# A Minibinder at the Helices and Loop of an Aha1-Like Domain

The starting design is a helical minibinder of 75 residues. Its second and third helices lie against helices of the target, an Activator of Hsp90 ATPase homologue 1/2-like C-terminal domain-containing protein. Every complex described here is a computed model, and every binding outcome is a prediction drawn from such models, not a measurement.

Target sequence: MSDYGVVTSPASLCFTRILPASVERVWAFLTESDKRGLWLASGDMELREGGGVTLRFVHADLSSVAEPTPEPYKPYENGVTTHGVITRCEPPRLLAFTWGGSQGQPSEVTFELSPQGDGTRLVLTHRKLASRADMIDVAGGWHTHLGVLSARLAGREPGPFWSALLRWETDYQARIPAQ

Starting binder: MTKEEFLKFLEEHEGEFLEVFEKYDPLAKEYYLVLKEISESPEEFYKLFVAFLEFQFRKGSEEFIEAVKDILKKA

Co-folded model of the target and the binder:
């Protein structure tokens, strides 16, 4: 019902979104480099357990308007590439891969798709988060990126990316209590 | 510092915050101005602006953080 991510444990978050596209089309937007680049990051995926994931983020390309890059993101202004490993892949319903593995233990993101009406129910679970700070960071990011995904699938302009990200990161900082 | 004390402090030092935001992060300046306009209460504004500052203290550059802290030290 709410678009907000829910803290499901000290180390996990869950987002639920209803998307205006078939399961097969949403799956393509998760797994195909060009389509995934329209809302998250381009890059190749080897769609099998143990397969490599490359994610190339160019955040400014996700925005329908030009905006100055926020101070925390200035080092990545021209793009950033990350790598992960597929942990589960059951087309067209389930995709899971590691996140942030270059520094310590990686977290894991899982996408689960099911039909709902004429559209798709997407459940994103991000688990094994190392800290409240990491949880806040990925919560703001996922909220923003999922909004871009929904706009793309609906044929709408996604709006100003950096402004949306700043808003959602701030909202989650306020919503997730300090320890 | 209480909410009321912080809001009064912010009113008195707003120009200084805006100058720092403009220098280091113009989007943060825009966010602040929009937040002032659309917040439905001083409590909502306070909650969100404090959260914004907390987020920036985790993620911002050392120069940005120090400039903001220099203003806050005047409290």
């Amino acid at each position: 019902m709410s678009d907000y991510g829910v803290v499901t444990s000290p180390a996990s978050l869950c987002f639920t979104r209803i998307l205006p596209a078939s399961v097969e089309r949403v799956w393509a937007f998760l797994t195909e480099s060009d389509k995934r680049g329209l809302w998250l990051a381009s890059g190749d995926m080897e769609l099998r357990e143990g397969g490599g994931v490359t994610l190339r983020f160019v955040h400014a390309d996700l925005s329908s308007v030009a905006e100055p890059t926020p101070e925390p993101y200035k080092p990545y202004e021209n793009g950033v590439t990350t790598h992960g490993v597929i942990t589960r892949c059951e087309p067209p319903r389930l995709l899971a891969f590691t996140w942030g593995g270059s520094q310590g233990q990686p977290s894991e993101v899982t996408f689960e798709l099911s039909p709902q009406g004429d559209g798709t129910r997407l459940v994103l679970t991000h688990r094994k988060l190392a800290s409240r700070a990491d949880m806040i960071d990925v919560a703001g990011g996922w909220h923003t990126h999922l909004g871009v995904l929904s706009a793309r699938l609906a044929g709408r302009e996604p709006g100003p990316f950096w402004s949306a990200l700043l808003r959602w990161e701030t909202d989650y900082q306020a919503r997730i209590p300090a320890q | 510092m209480t909410k009321e004390e912080f809001l009064k402090f912010l009113e008195e030092h707003e120009g200084e915050f805006l100058e720092v935001f403009e220098k280091y992060d113009p989007l943060a300046k825009e966010y602040y101005l929009v937040l002032k306009e659309i917040s439905e209460s001083p409590e909502e504004f306070y909650k969100l602006f404090v959260a914004f500052l907390e987020f920036q203290f985790r993620k911002g550059s050392e120069e940005f953080i120090e400039a903001v802290k220099d203003i806050l030290k005047k409290a």

The binder's second helix rests Leu27 and Tyr31 on a patch that includes the target's Pro70, Trp162 and Leu166. Its third helix places Phe55 against the target's Ile136, Glu169 and Gln173, while Arg58 and Lys59 form salt bridges with the target's Asp137. Two binder loop residues, Asp25 and Ser61, hydrogen-bond to the target's Glu71.

Each variant carries replacements in the binder and is compared with the reference, the best design so far.

## Around the target's Glu71 and Asp137

Does binding rise with Tyr24Leu/Phe52His? No, it is predicted to fall sharply. In the reference, Tyr24 only grazes the target's Glu71, and Phe52 lies against its Leu166. The variant cannot be placed reliably on the target. A polar histidine may suit that leucine poorly, though either replacement could also disturb the binder's fold.

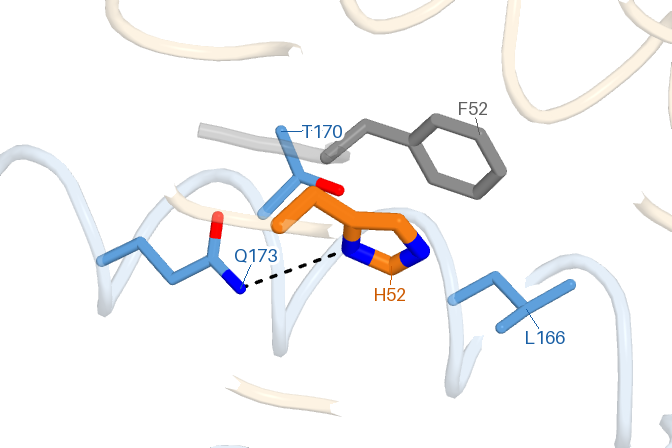
Phe52His beside the target's Leu166, Thr170 and Gln173, with the old side chain gray, the new one orange and target residues blue. Here and below, any dashes link polar atoms that lie close in one sampled model; only those that persist from model to model count as bonds in the text.

Does binding drop with Asp25Asn/Lys59His? Yes, the modeled drop is steep, and no dependable arrangement emerges. Asp25 normally sits against the target's Pro70 and hydrogen-bonds to the backbone of its Glu71. Lys59 pairs with the target's Asp137, a job that shorter, mostly neutral histidine probably cannot do.

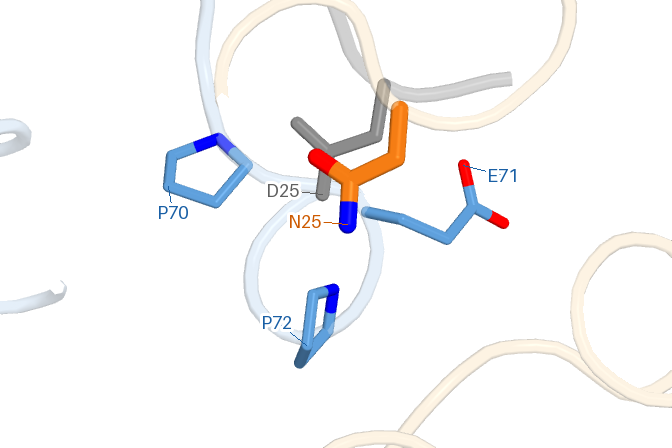
Asp25Asn, overlaid on the reference pose, near the target's Pro70, Glu71 and Pro72.

Does Leu48Met/Gln56Lys/Arg58Tyr bind more tightly than the reference? No, it is expected to bind far less tightly, and its position is uncertain. Leu48 and Gln56 make only glancing contacts, whereas Arg58 bonds to the target's Asp137 and Gln173. Tyrosine cannot form a salt bridge, a plausible cost, although three simultaneous changes leave the cause open.

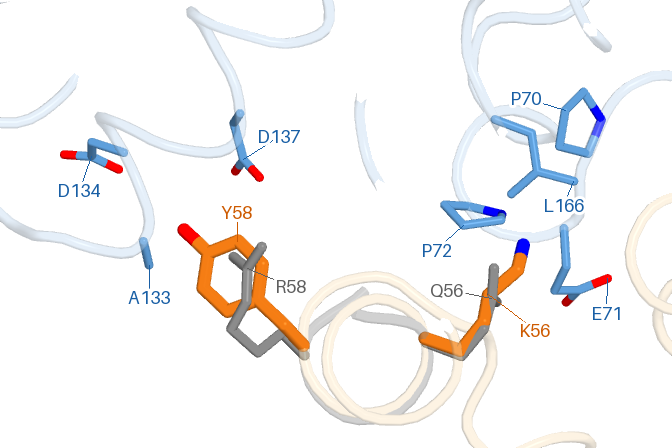
Arg58Tyr and Gln56Lys, overlaid on the reference pose, with target residues including Pro72, Ala133, Asp137 and Leu166.

Does Leu27Ser/Leu48Ala compromise recognition of the target? Yes, severely, according to the prediction, which finds no settled pose. Leu27 covers the target's Pro70 and Trp162, nonpolar rings that a small, polar serine would likely leave exposed. Alanine also removes bulk at position 48.

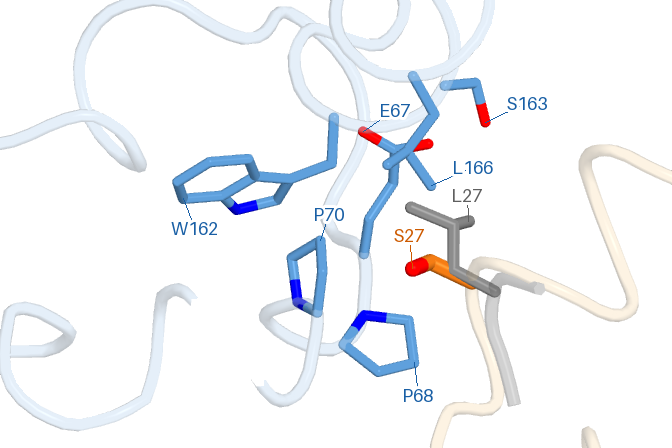
Leu27Ser near the target's Pro68, Pro70, Trp162 and Leu166.

Is Asp25Asn/Gly60Ser an upgrade or a downgrade? It is a large predicted downgrade, with no trustworthy placement. Asparagine removes the charge beside the target's Glu71 backbone. Gly60 merely brushes the target's Glu71 and Pro72, but its loop may need glycine's flexibility. Asn25 has now appeared in two poor variants, though never alone.

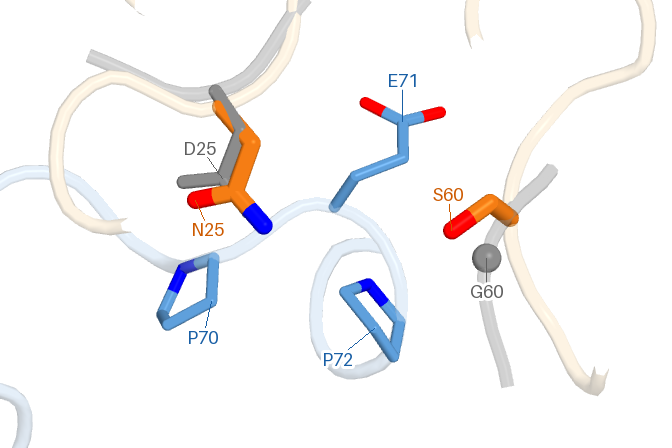
Asp25Asn and Gly60Ser beside the target's Pro70, Glu71 and Pro72.

Can Lys47Arg/Lys59Arg out-bind the reference? No, it falls far short in the model, and its docking is unresolved. Lys47 touches the target's Ala174, and Lys59 its Pro72 and Asp137. Both replacements preserve positive charge, so the old contacts offer no clear explanation.

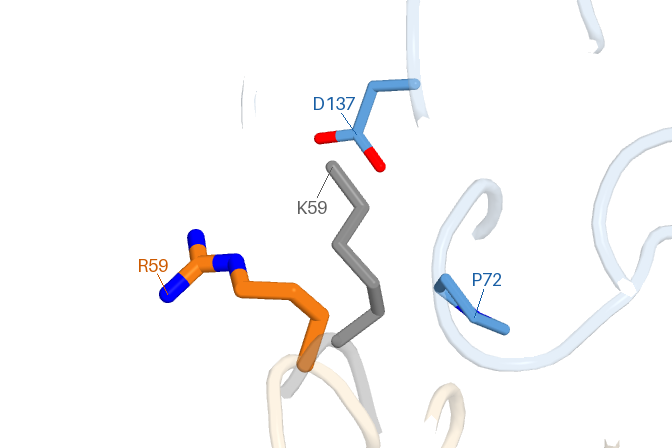
Lys59Arg, overlaid on the reference pose, near the target's Pro72 and Asp137.

## Along the target helix bearing Leu166 and Gln173

Does binding rise with Glu30Lys/Tyr31Leu/Phe55Leu? Yes, it is predicted to rise greatly. Glu30 has no steady partner, but Lys30 forms a salt bridge with the target's Glu67 and a hydrogen bond with its Ser163. Leu31 keeps the target's Leu166 and trades Thr170 for Arg167. Leu55 gives up the target's Ile136 and picks up Thr170, retaining Glu169 and Gln173.

Elsewhere, binder Leu27 reaches the target's Pro68, Lys59 hydrogen-bonds to its Tyr73, and Glu54 takes over from Arg58 in bonding to its Gln173. Complementary charge and smaller side chains may let the helices seat better, but no single replacement can claim the gain. This variant becomes the reference.

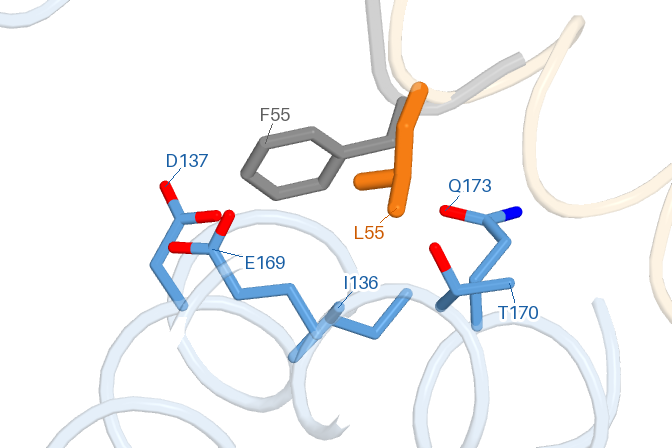
Phe55Leu among the target's Ile136, Glu169, Thr170 and Gln173.

Does binding drop with Ala51Val/Lys59Leu? Yes, a heavy drop is predicted, without a reliable pose. Leucine can reproduce neither the hydrogen bond from Lys59 to the target's Tyr73 nor its salt bridges, which now involve Asp137 and Glu169. Valine may also crowd the spot where Ala51 meets the target's Gln173 and Ala174.

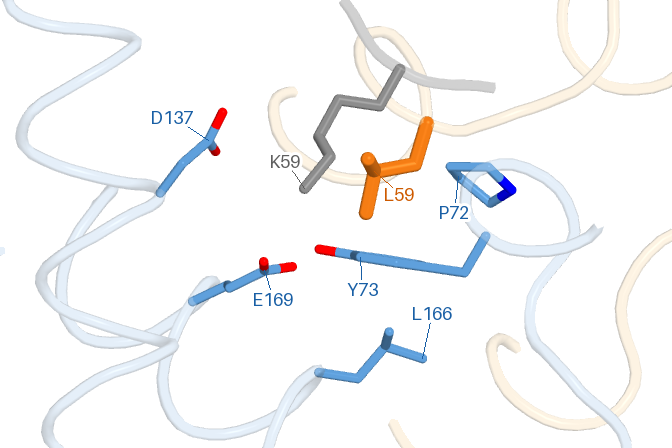
Lys59Leu, overlaid on the reference pose, near the target's Tyr73, Asp137 and Glu169.

Does Leu55Phe/Lys59Arg bind more tightly? No, its computed binding is much weaker. The restored Phe55 touches the target's Glu169 but loses Thr170 and Gln173. Arg59 retains the target's Pro72 and Asp137 but loses Tyr73 and Glu169, and binder Glu54 no longer hydrogen-bonds to the target's Gln173. Perhaps the larger side chains hold the helix away from its seat.

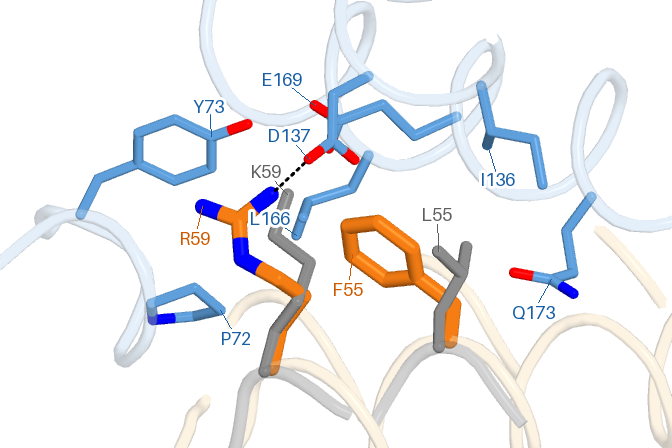
Lys59Arg and Leu55Phe near the target's Tyr73, Asp137, Glu169 and Gln173.

## The acidic rim and neighboring positions

Does Glu40Lys/Phe64Lys compromise recognition? No, predicted recognition improves. Phe64, in the fourth helix, has no steady target contact, whereas Lys64 forms a salt bridge with the target's Glu71. Loop position 40 has no lasting contact either way. Binder Ile38 also meets the target's Arg167, and Asp25 now lies close to the like charge of the target's Glu71. The new bridge is a plausible source of the gain, and both lysines enter the reference.

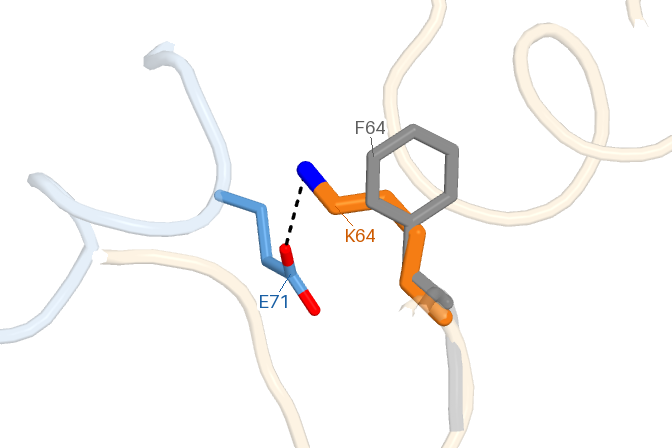
Phe64Lys beside the target's Glu71.

Is Leu48Asn/Lys59Arg an upgrade or a downgrade? The model makes it a major downgrade. Leu48 skims the target's Thr170, Asp171 and Ala174, while Asn48 skims only Thr170. Arg59 keeps the salt bridges but loses the target's Tyr73. These modest changes hardly explain so large a fall; Leu48 may help support the binder's own helix.

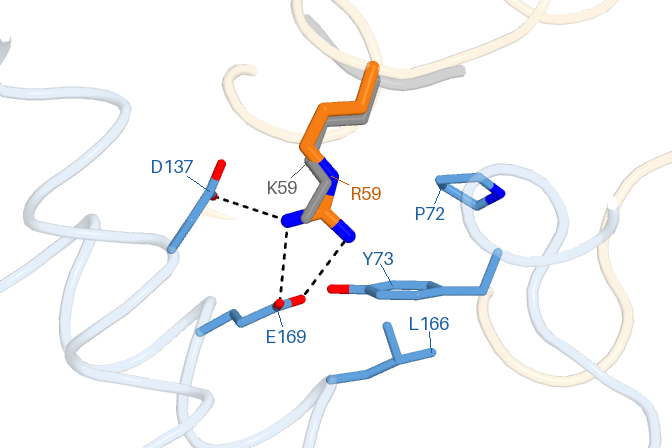
Lys59Arg near the target's Pro72, Tyr73, Asp137 and Glu169.

Can Leu31Met/Ser61Leu out-bind the reference? No, it is predicted to fall well short, with no secure placement. Methionine remains nonpolar where Leu31 meets the target's Leu166 and Arg167. Leucine, however, lacks the hydroxyl with which Ser61 hydrogen-bonds to the target's Glu71.

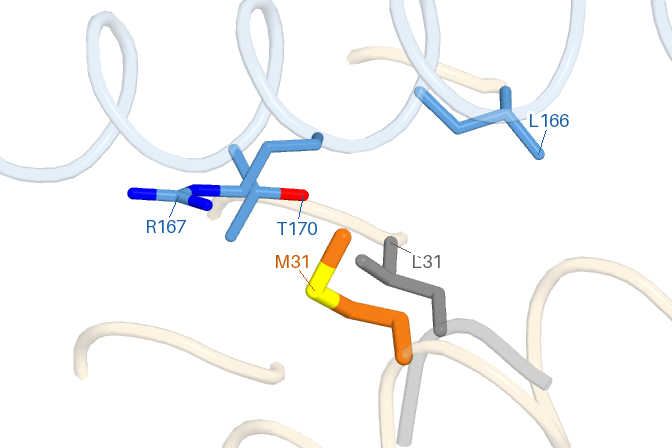
Leu31Met, overlaid on the reference pose, near the target's Leu166, Arg167 and Thr170.

Does binding rise with Leu31Met/Lys59Arg? No, predicted binding stays roughly flat, so the reference stands. Met31 keeps the target's Leu166 and Arg167 and adds Ser163. Arg59 again keeps the salt bridges without Tyr73, and binder Pro26 replaces Leu27 against the target's Pro68. Both replacements are tolerable in this pairing, which suggests that Leu61 and Asn48 drive the two preceding losses, unless Met31 and Arg59 offset each other here.

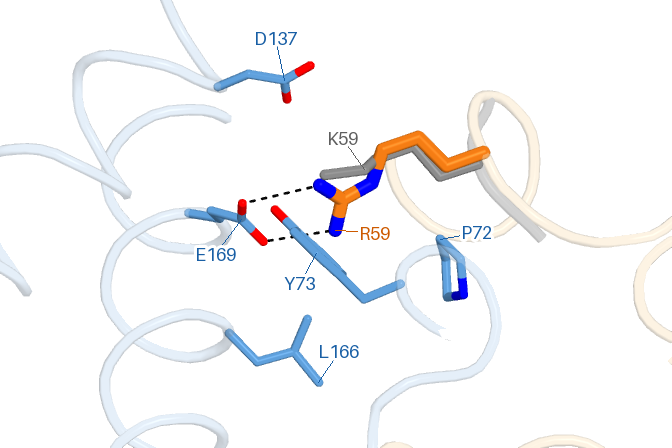
Lys59Arg with the target's Pro72, Tyr73, Asp137, Leu166 and Glu169.

Does binding drop with Asp25Glu/Leu48Lys? Yes, it drops steeply in the prediction, and the pose is undetermined. The longer glutamate may miss the hydrogen bond that Asp25 makes to the target's Glu71 backbone while still facing a like charge. Lysine adds a charge at position 48, where leucine may be structural.

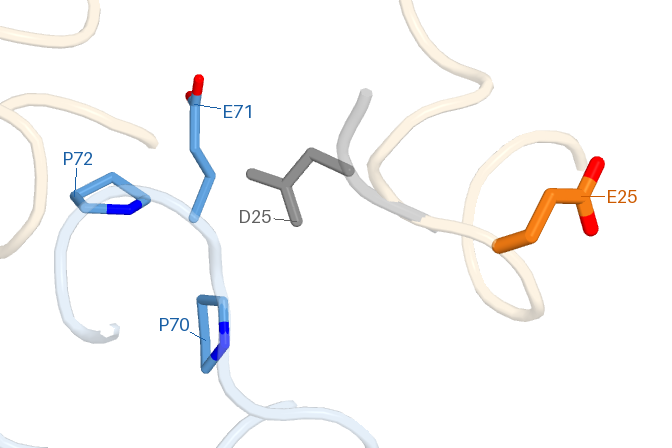
Asp25Glu, overlaid on the reference pose, near the target's Pro70, Glu71 and Pro72.

## Positions in and beside the third helix

Does Phe45Glu/Ile65Val bind more tightly? Yes, it is predicted to, and it becomes the reference. Neither position 45 in the third helix nor position 65 in the fourth steadily touches the target, before or after. The contacts do not explain the gain, which may arise within the binder itself.

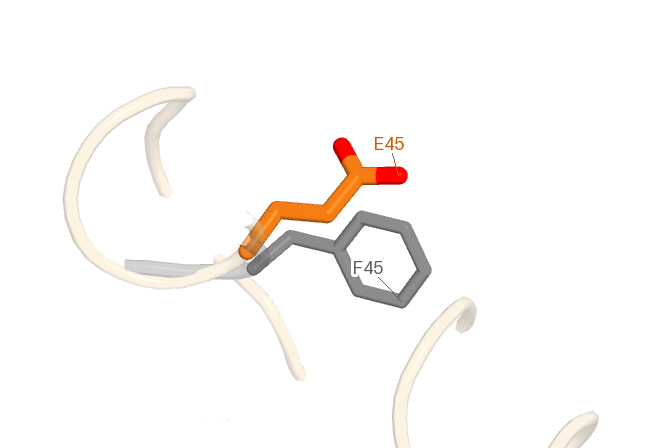
Phe45Glu, with no target residue close enough to be drawn.

Does Leu55Val/Gly60Pro compromise recognition? Yes, modeled recognition suffers badly, and no convincing pose remains. Valine is shorter than leucine and less suited to a helix, so it may not span the target's Glu169, Thr170 and Gln173. Rigid proline could distort the loop that grazes the target's Glu71.

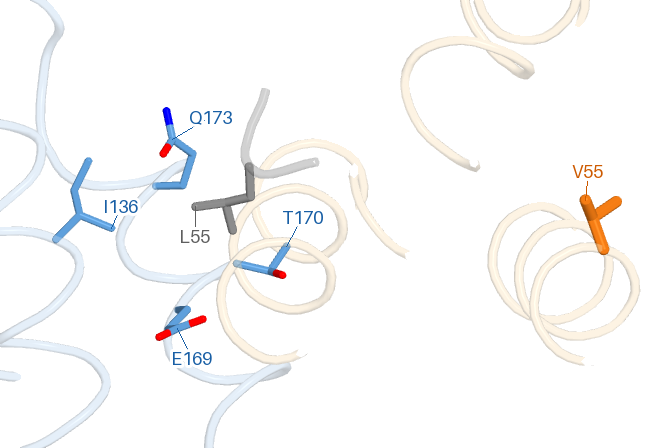
Leu55Val, overlaid on the reference pose, near the target's Glu169, Thr170 and Gln173.

Is Arg58Gln/Lys64Arg an upgrade or a downgrade? It is a steep predicted downgrade, with the binder's position left in doubt. Arg58 leans on the target's Ala133 and pairs with its Asp137, and neutral glutamine cannot keep that salt bridge. Arg64 preserves the charge that engages the target's Glu71, making Gln58 the likelier, though unproven, cause.

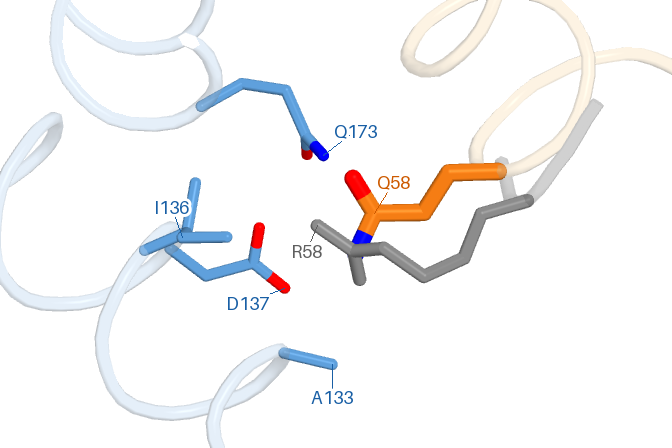
Arg58Gln, overlaid on the reference pose, near the target's Ala133, Asp137 and Gln173.

## What the target wants from a binder

The best design carries Glu30Lys/Tyr31Leu/Glu40Lys/Phe45Glu/Phe55Leu/Phe64Lys/Ile65Val. It is predicted to bind far better than the start, and its interface is modeled with confidence.

Its sequence: MTKEEFLKFLEEHEGEFLEVFEKYDPLAKKLYLVLKEISKSPEEEYKLFVAFLELQFRKGSEEKVEAVKDILKKA

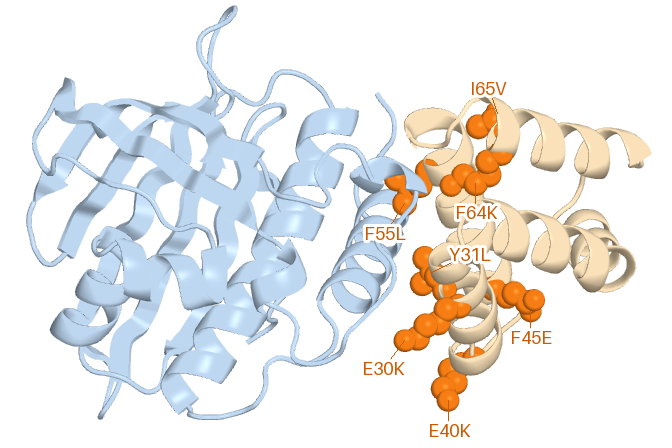
The whole complex, with the target pale blue, the binder pale orange and side chains that differ from the start as orange spheres.

The predictions favor positive binder side chains facing the target's acids: Lys30 at Glu67, Lys64 at Glu71, Arg58 at Asp137, and Lys59 at Asp137 and Glu169. Lysine at 59 also reaches the target's Tyr73, while arginine there is tolerated in only one pairing.

Between these charges, the models favor moderately sized nonpolar side chains. Binder Leu27 covers the target's Pro70 and Trp162, Leu31 its Leu166 and Arg167, and Leu55 its Glu169, Thr170 and Gln173, with small Ala51 alongside. Binder Asp25 and Ser61 supply hydrogen bonds to the target's Glu71, and Glu54 to its Gln173.

The predictions argue against removing the charge at binder positions 58 or 59, making 27 polar, and using phenylalanine or valine at 55. They also discourage altering Asp25, Gly60, Ser61 or Leu48, even though Gly60 and Leu48 scarcely meet the target. Because every replacement is tested in company, these preferences remain inferences.